# Nanobody mutations against a RelE/ParE family toxin

The target is a type II toxin-antitoxin system RelE/ParE family toxin from Balneolaceae.

Target sequence: MKLILFTGAAREDYQEAKKWYSEIDQHLGEHFESSIDHALRRVLENPVQFPIVSGDTRKALVRRFPFSVFYIIDEFNIVITAILHHRRNPKHQNR

Starting nanobody, numbered sequentially: QVQLQESGGGLVQAGGSLRLSCAASGSNDKIEAAGWYRQAPGKQRELVAAITIFGSTNYANSVKGRFTISRDNAANTVYLQMNSLKPEDTAVYYCNVQAQEGNGDFEQYWGQGTQVTVSS

The predicted pose of the binder on its target:
């Protein structure tokens, strides 16, 4: 079991997406947060269950939303490096 | 700069309880993620309890149902309630927190450790 940490970039990704959904509907923002939290719990349960997509970075799909959580596994930590919309610039995938 | 002070350790009889505290100080001391690790002599440090930035908790199998992690951001403190203690729980316990620096970056901080000794 490892501690989940966010990079500054991943935290900004989350806040931006949550804000966007919340401006549409407050309940949609809450569902987005809940879906992100669910993905994190699955990563905690088995960090290696999700595929590597570049280098050591793994990708977990977010249920019900067109987003993915990107993370690496460290000695003591799981580091969330990005939370990106599936239709995104390849440059953002290199975080 | 964030600084951590652990407290609440000590000597306790098997079956007893202890509550560990990890208080953070420094400018803008909002605690995000946190965990409690322990290290027994001759063993590797292990994470026994964790709380995410959203408040979800997770526990090592060896402590599930006995230990509870909690976070009080008004007090900038993370707690570990340890019940039904066993001699196997004897270790130095360390808190680890992710907190925001004044410049917006999040950093990881370690406490100095507090000894927990459980006698049979």
């Amino acid at each position: 079991m490892k501690l989940i940490l966010f990079t500054g970039a991943a935290r900004e990704d989350y806040q931006e997406a949550k804000k966007w959904y919340s401006e549409i509907d407050q309940h949609l923002g809450e569902h987005f947060e809940s879906s992100i939290d669910h993905a994190l719990r699955r990563v905690l349960e088995n960090p290696v269950q999700f595929p590597i997509v570049s280098g050591d970075t793994r990708k977990a799909l977010v249920r019900r939303f067109p987003f993915s959580v990107f993370y690496i596994i460290d000695e003591f930590n799981i580091v969330i490096t990005a939370i990106l919309h599936h239709r995104r610039n390849p440059k953002h995938q290199n975080r | 700069q964030v600084q951590l002070q652990e407290s609440g350790g000590g000597l306790v009889q098997a079956g007893g309880s202890l509550r560990l505290s990890c208080a953070a100080s420094g400018s803008n001391d909002k605690i995000e993620a946190a965990g409690w690790y322990r290290q027994a002599p001759g063993k590797q440090r292990e994470l026994v309890a964790a709380i995410t930035i959203f408040g979800s908790t997770n526990y090592a199998n060896s402590v599930k149902g006995r230990f509870t992690i909690s976070r009080d951001n008004a007090a900038n403190t993370v707690y570990l309630q340890m019940n039904s203690l066993k001699p196997e729980d004897t270790a130095v316990y360390y808190c680890n927190v992710q907190a925001q620096e004044g410049n917006g970056d999040f950093e990881q901080y370690w406490g100095q450790g507090t000894q927990v000794t459980v006698s049979s």

Every structure and binding outcome here is a computer prediction, not a measurement.

## CDR2 and neighboring loops

Q: Binder Ser56 hydrogen-bonds to target Asp37 and lies against Arg41, while binder Tyr59 grazes target Met1. What follows from Ser56 to Ala with Tyr59 to Phe?

A: A large predicted loss, with no reliable pose. Each mutation removes a hydroxyl, but this variant cannot show which matters.

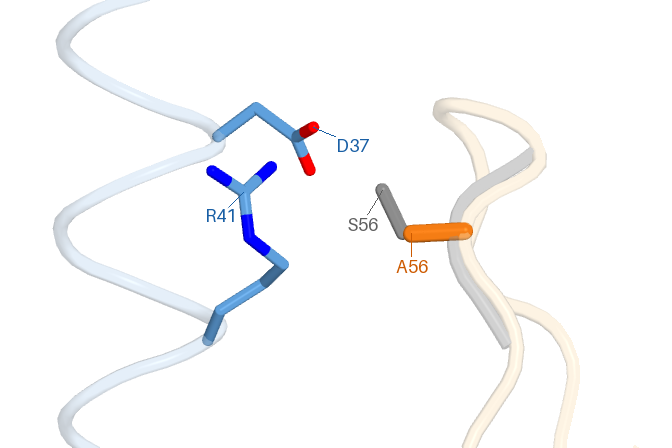
Ser56 to Ala, overlaid on the baseline pose near target Asp37 and Arg41 (old side chain gray, new orange, target residues blue). In every panel, a dashed line is a polar contact in that particular model; the text counts only contacts that most of the models share.

Q: Binder Glu32 forms a salt bridge with target Arg11, and binder Thr57 has no steady contact. How do Glu32 to Asn and Thr57 to Pro fare?

A: The pair is computed to be favorable and becomes the baseline. Asn32 brushes target Phe6 and Pro57 makes no lasting contact, so the contacts leave the gain unexplained, though the salt bridge appears dispensable.

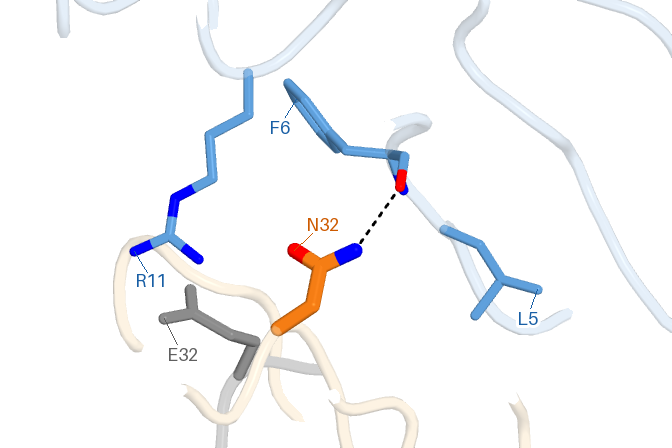
Glu32 to Asn, with target Leu5, Phe6 and Arg11.

Q: Binder Phe54 nestles among target Phe6, Tyr14, Glu33, Ile36, Asp37 and Leu40, and binder Gln108 meets target Leu5. What about Phe54 to Met with Gln108 to His?

A: This is a much poorer predicted binder, with no dependable placement. Flexible methionine may replace a flat ring badly, but His108 could also be responsible.

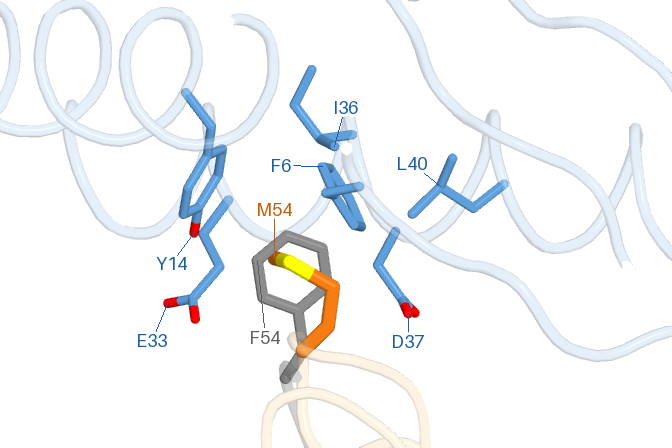
Phe54 to Met, with target Phe6, Tyr14, Ile36 and Leu40.

Q: Binder Ile53 rests against target Phe6. What does Ile53 to Leu do?

A: It gives a predicted gain and joins the baseline. Leu53 keeps target Phe6 and adds Arg11. Branching farther from the backbone probably helps it reach both.

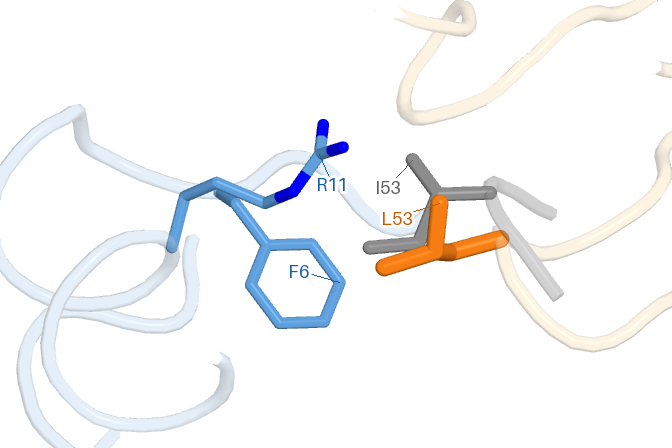
Ile53 to Leu, with target Phe6 and Arg11.

## The target's first strand and helices

Q: In CDR3, binder Gln98 touches target Leu5 and hydrogen-bonds to the Phe6 backbone, while binder Glu107 has no steady contact. What comes of Gln98 to Tyr with Glu107 to Arg?

A: A predicted gain, and both are kept. Tyr98 covers target Leu3, Leu5 and Asn77 and hydrogen-bonds to Asn77, while Arg107 has no stable partner. The pose shifts: binder Asn32 now bonds to the target's Phe6 backbone instead of Arg11, and binder Asp29 loses its salt bridge to Arg11. The ring plausibly suits this hydrophobic strand, though the charge reversal may contribute.

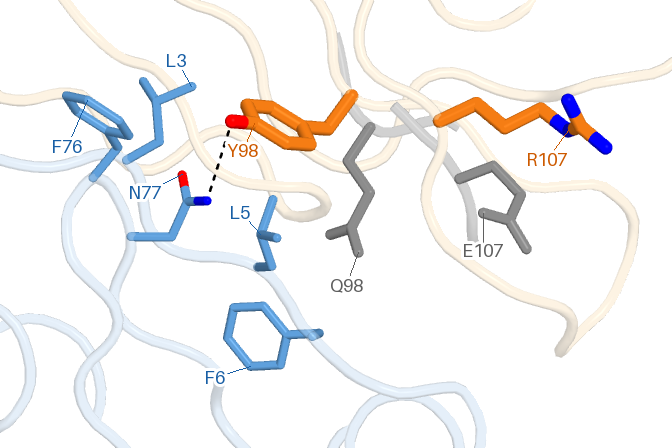
Gln98 to Tyr and Glu107 to Arg, with target Leu3, Leu5, Phe6 and Asn77.

Q: Binder Ala34 skims target Leu3, and binder Phe54 now sits against target Phe6, Arg11, Tyr14 and Gln15. How do Ala34 to Tyr and Phe54 to Trp compare?

A: They are computed to be strongly unfavorable, and the pose becomes uncertain. Either added bulk could crowd the interface.

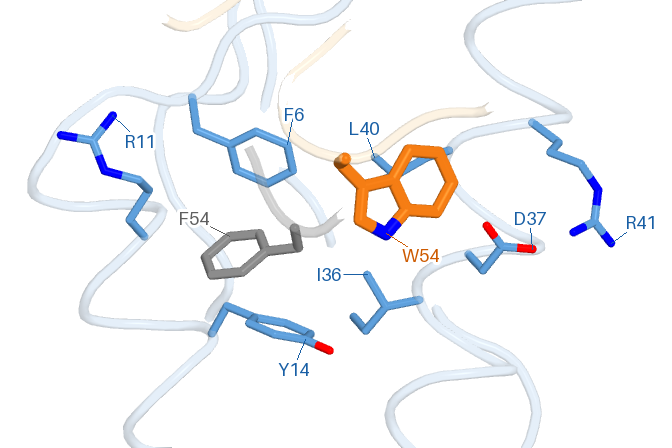
Phe54 to Trp, with target Phe6, Arg11, Tyr14 and Asp37.

Q: Binder Ala33 lightly touches target Leu3, Ile4 and Leu5, and binder Leu53 meets target Phe6 and Arg11. What happens with Ala33 to Thr and Leu53 to Phe?

A: The variant is a poorer predicted binder. Thr33 hydrogen-bonds to the target's Ile4 backbone and Phe53 extends to target Tyr14 and Gln15. However, binder Phe54 loses target Arg11 and binder Thr52 loses target Ile4, so the larger residues may displace their neighbors.

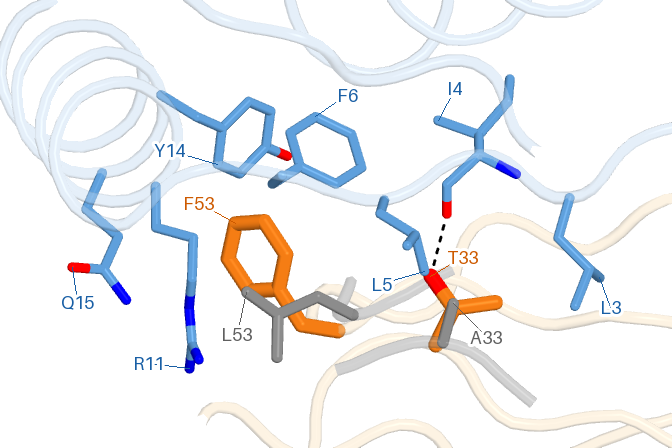
Leu53 to Phe and Ala33 to Thr, with target Ile4, Phe6, Arg11, Tyr14 and Gln15.

Q: Binder Tyr98 spans target Leu3, Leu5 and Asn77. What is the effect of Tyr98 to Asp?

A: The predicted loss is large, and no trustworthy pose remains. A short, charged side chain is probably a poor cover for the target's leucines.

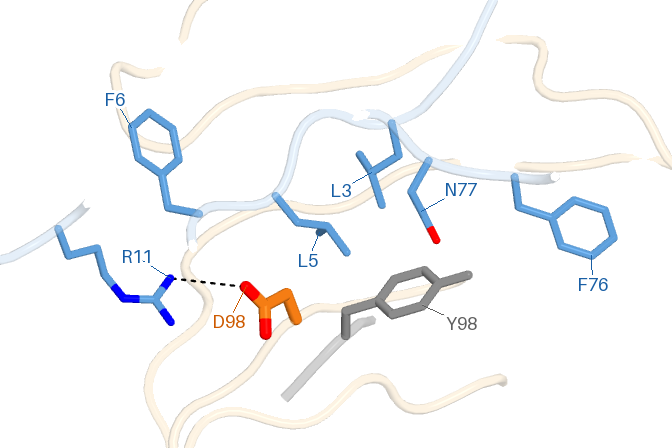
Tyr98 to Asp, with target Leu3, Leu5 and Asn77.

Q: Binder Phe54 contacts target Phe6, Arg11, Tyr14 and Gln15. What about Phe54 to Tyr?

A: It is computed to be unfavorable. Tyr54 hydrogen-bonds to target Gln15 and new backbone bonds appear elsewhere, while binder Asn58 loses target Met1. The contacts offer no clear explanation; partly burying the hydroxyl may cost more than its bond repays.

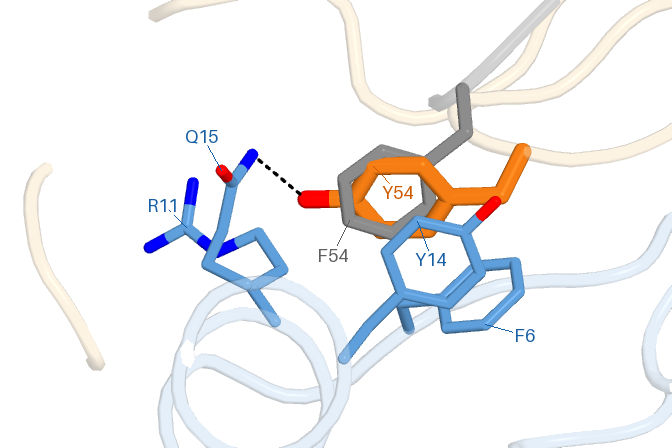
Phe54 to Tyr, with target Phe6, Arg11, Tyr14 and Gln15.

Q: Binder Leu53 leans on target Phe6 and Arg11, and binder Ser56 bonds to target Asp37. How do Leu53 to Arg and Ser56 to Val fare?

A: They bring a large predicted loss. Val56 meets target Asp37 and Arg41, while Arg53 leaves target Phe6 and sits close to Arg11. Repulsion between the arginines is a likely cause, though valine may share the blame.

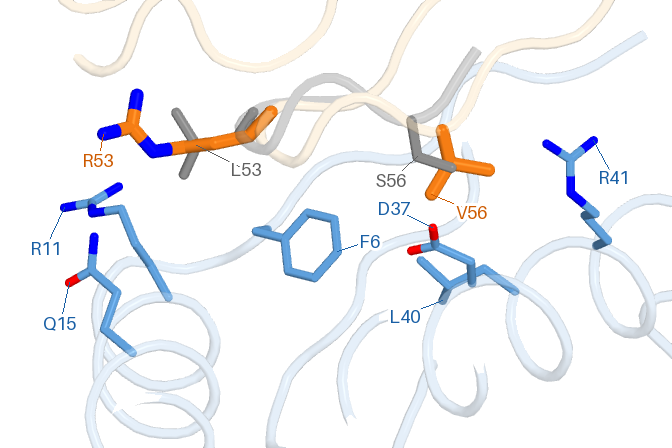
Leu53 to Arg and Ser56 to Val, with target Phe6, Arg11, Asp37 and Arg41.

Q: Binder Phe54 lies by target Phe6, Arg11, Tyr14 and Gln15, and binder Tyr98 by target Leu3, Leu5 and Asn77. What follows from Phe54 to Ile with Tyr98 to Asp?

A: The result is a far poorer predicted binder. Ile54 trades target Arg11 and Gln15 for Ile36, and Asp98 keeps only target Leu5. Asp98 alone already gives a large loss, so little can be inferred about isoleucine.

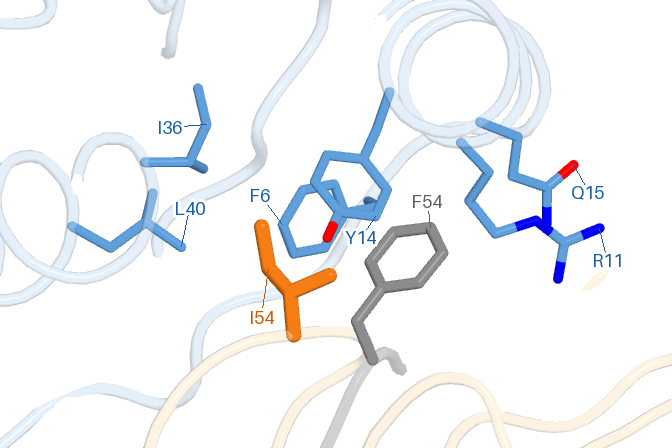
Phe54 to Ile, with target Phe6, Arg11, Tyr14, Gln15 and Ile36.

## Around target Phe6 and the chain's start

Q: Binder Thr52 touches target Ile4 and Phe6, and binder Phe106 covers target Leu5 and Phe6. What do Thr52 to Ile and Phe106 to Lys do?

A: The computed effect is strongly unfavorable, with no settled pose. Lysine would put a charge against hydrophobic residues, and isoleucine may be too bulky.

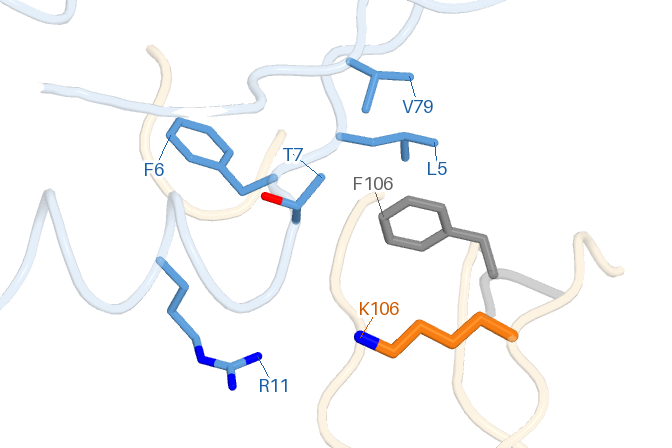
Phe106 to Lys, overlaid on the baseline pose near target Leu5, Phe6 and Val79.

Q: Binder Asn32 hydrogen-bonds to the target's Phe6 backbone, and binder Tyr59 grazes target Met1. What about Asn32 to Leu with Tyr59 to Arg?

A: A large predicted loss follows, without a reliable complex. Leucine's side chain cannot make that hydrogen bond, but losing Tyr59 may matter too.

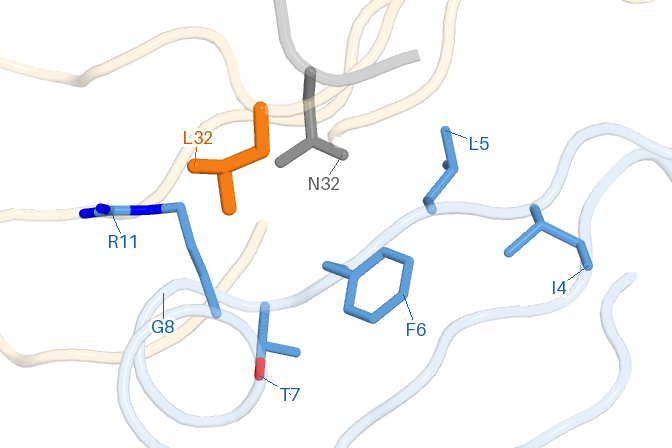
Asn32 to Leu, with target Leu5, Phe6, Thr7 and Arg11.

Q: Binder Ser56 hydrogen-bonds to target Asp37. What does Ser56 to Ala do alone?

A: Predicted binding is about unchanged, and the baseline stays. Ala56 only brushes target Asp37, so the bond seems to contribute little. This casts suspicion on Tyr59 to Phe in the first variant, although that had a different baseline.

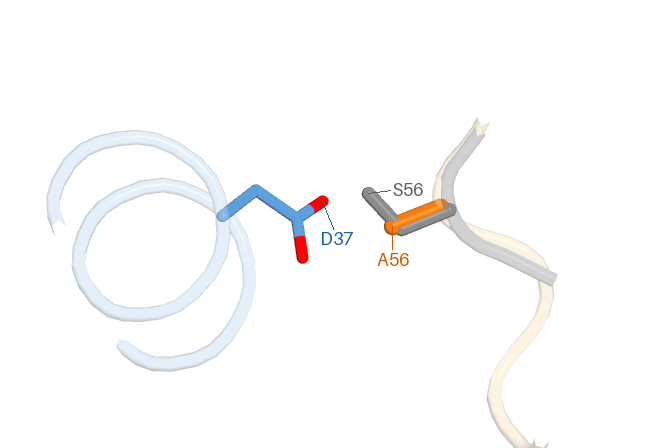
Ser56 to Ala, with target Asp37.

Q: Binder Asn58 meets target Met1 and Leu44, and binder Tyr98 meets target Leu3, Leu5 and Asn77. How do Asn58 to Val and Tyr98 to Lys compare?

A: They make a much poorer predicted binder. Val58 loses target Leu44. Lys98 reaches the same target residues as tyrosine but lacks the Asn77 hydrogen bond. Charge beside the leucines may again be costly, though neither mutation is isolated.

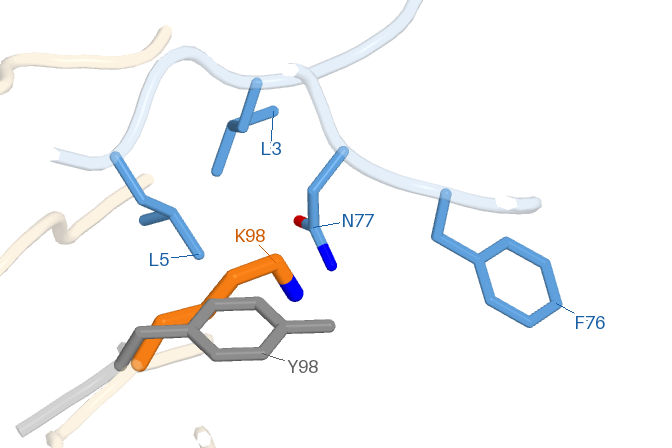
Tyr98 to Lys, with target Leu3, Leu5 and Asn77.

Q: Binder Gly35 skims target Leu3, and binder Phe106 covers target Leu5 and Phe6. What comes of Gly35 to Arg with Phe106 to Ala?

A: The pair is computed to be very unfavorable, leaving the pose in doubt. Arginine may not fit in glycine's space, and alanine would uncover a hydrophobic surface.

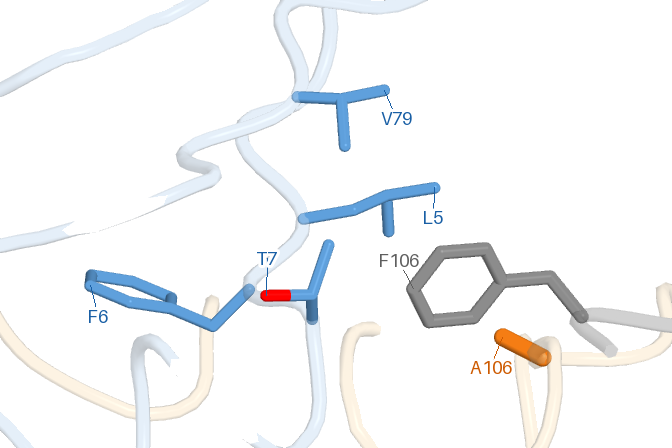
Phe106 to Ala, with target Leu5, Phe6 and Val79.

## The helix bearing target Asp37

Q: Binder Ser56 bonds to target Asp37, and binder Gln100 lightly touches target Phe6 and Arg11. What happens with Ser56 to Leu and Gln100 to Leu?

A: A predicted gain makes this the baseline. Leu56 lies across target Asp37, Leu40 and Arg41, and the binder's Pro57 backbone bonds to Arg41. Leu100 only grazes target Phe6, Thr7 and Gly8, so fuller coverage of the helix is the likelier, unproven cause.

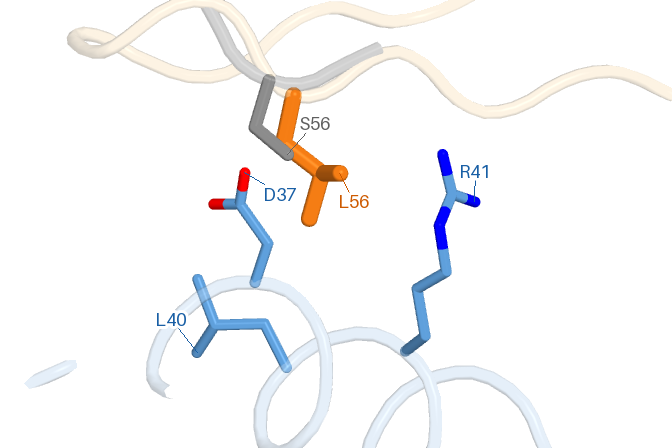
Ser56 to Leu, with target Asp37, Leu40 and Arg41.

Q: Binder Leu56 covers target Asp37, Leu40 and Arg41, and binder Tyr59 grazes target Met1. What about Leu56 to Val with Tyr59 to Leu?

A: This variant shows a predicted loss. Leu59 still brushes target Met1, but Val56 misses target Leu40. Valine may be too short, though replacing Tyr59 could also contribute.

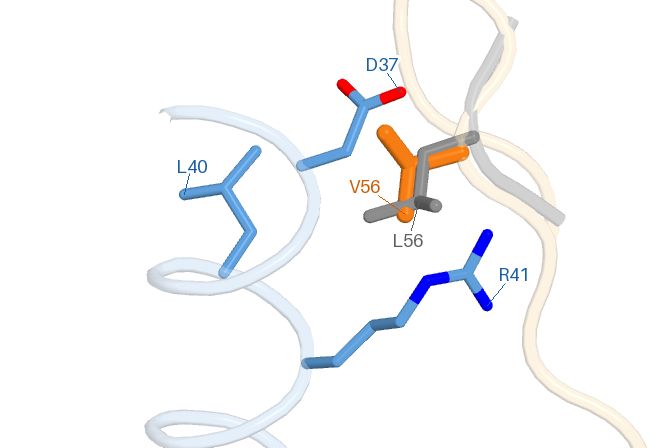
Leu56 to Val, with target Asp37, Leu40 and Arg41.

Q: With binder Leu56 against those same helix residues, what does Leu56 to Lys do?

A: It is computed to be unfavorable. Lys56 touches target Asp37 and bonds to it through the backbone, but forms no salt bridge and loses target Leu40 and Arg41. Nonpolar coverage seems more useful here than positive charge.

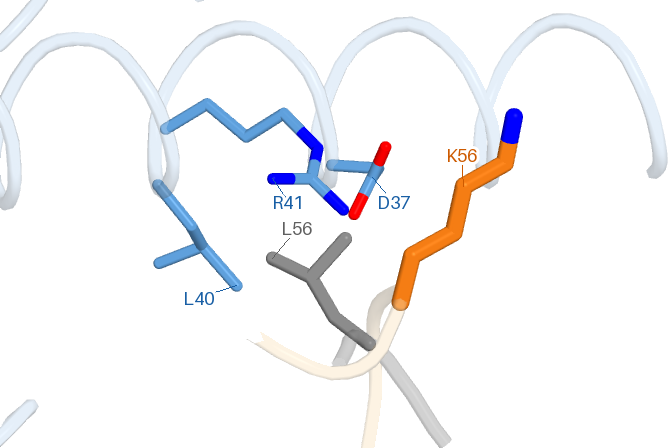
Leu56 to Lys, with target Asp37, Leu40 and Arg41.

## The whole interface

The best design carries Glu32 to Asn, Ile53 to Leu, Ser56 to Leu, Thr57 to Pro, Gln98 to Tyr, Gln100 to Leu and Glu107 to Arg. It is a far better predicted binder than the start, with a confidently modelled interface.

Final sequence: QVQLQESGGGLVQAGGSLRLSCAASGSNDKINAAGWYRQAPGKQRELVAAITLFGLPNYANSVKGRFTISRDNAANTVYLQMNSLKPEDTAVYYCNVYALEGNGDFRQYWGQGTQVTVSS

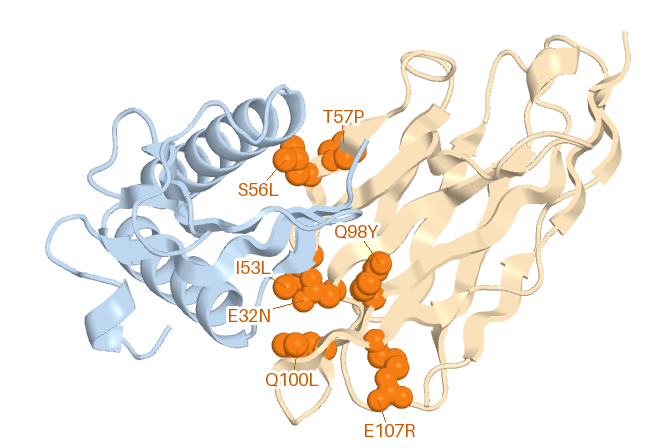
The final complex, target pale blue and binder pale orange, with side chains that differ from the start as orange spheres.

The predictions favor hydrophobic coverage of the target's first strand and nearby helices. Binder Tyr98 and Phe106 provide aromatic rings over target Leu5, with Tyr98 also bonding to Asn77. Binder Leu53 and Phe54 suit target Phe6 and Arg11, and binder Leu56 reaches target Leu40. Polar binder Asn32 bonds to the target's Phe6 backbone.

On the binder, single mutations argue against Asp at 98, Tyr at 54 and Lys at 56. Paired mutations suggest, less firmly, keeping Tyr59 and Phe106, and avoiding positive charge at 53 and 98 and extra bulk at 33 to 35 and 52 to 54. Added hydrogen bonds alone do not ensure a predicted gain.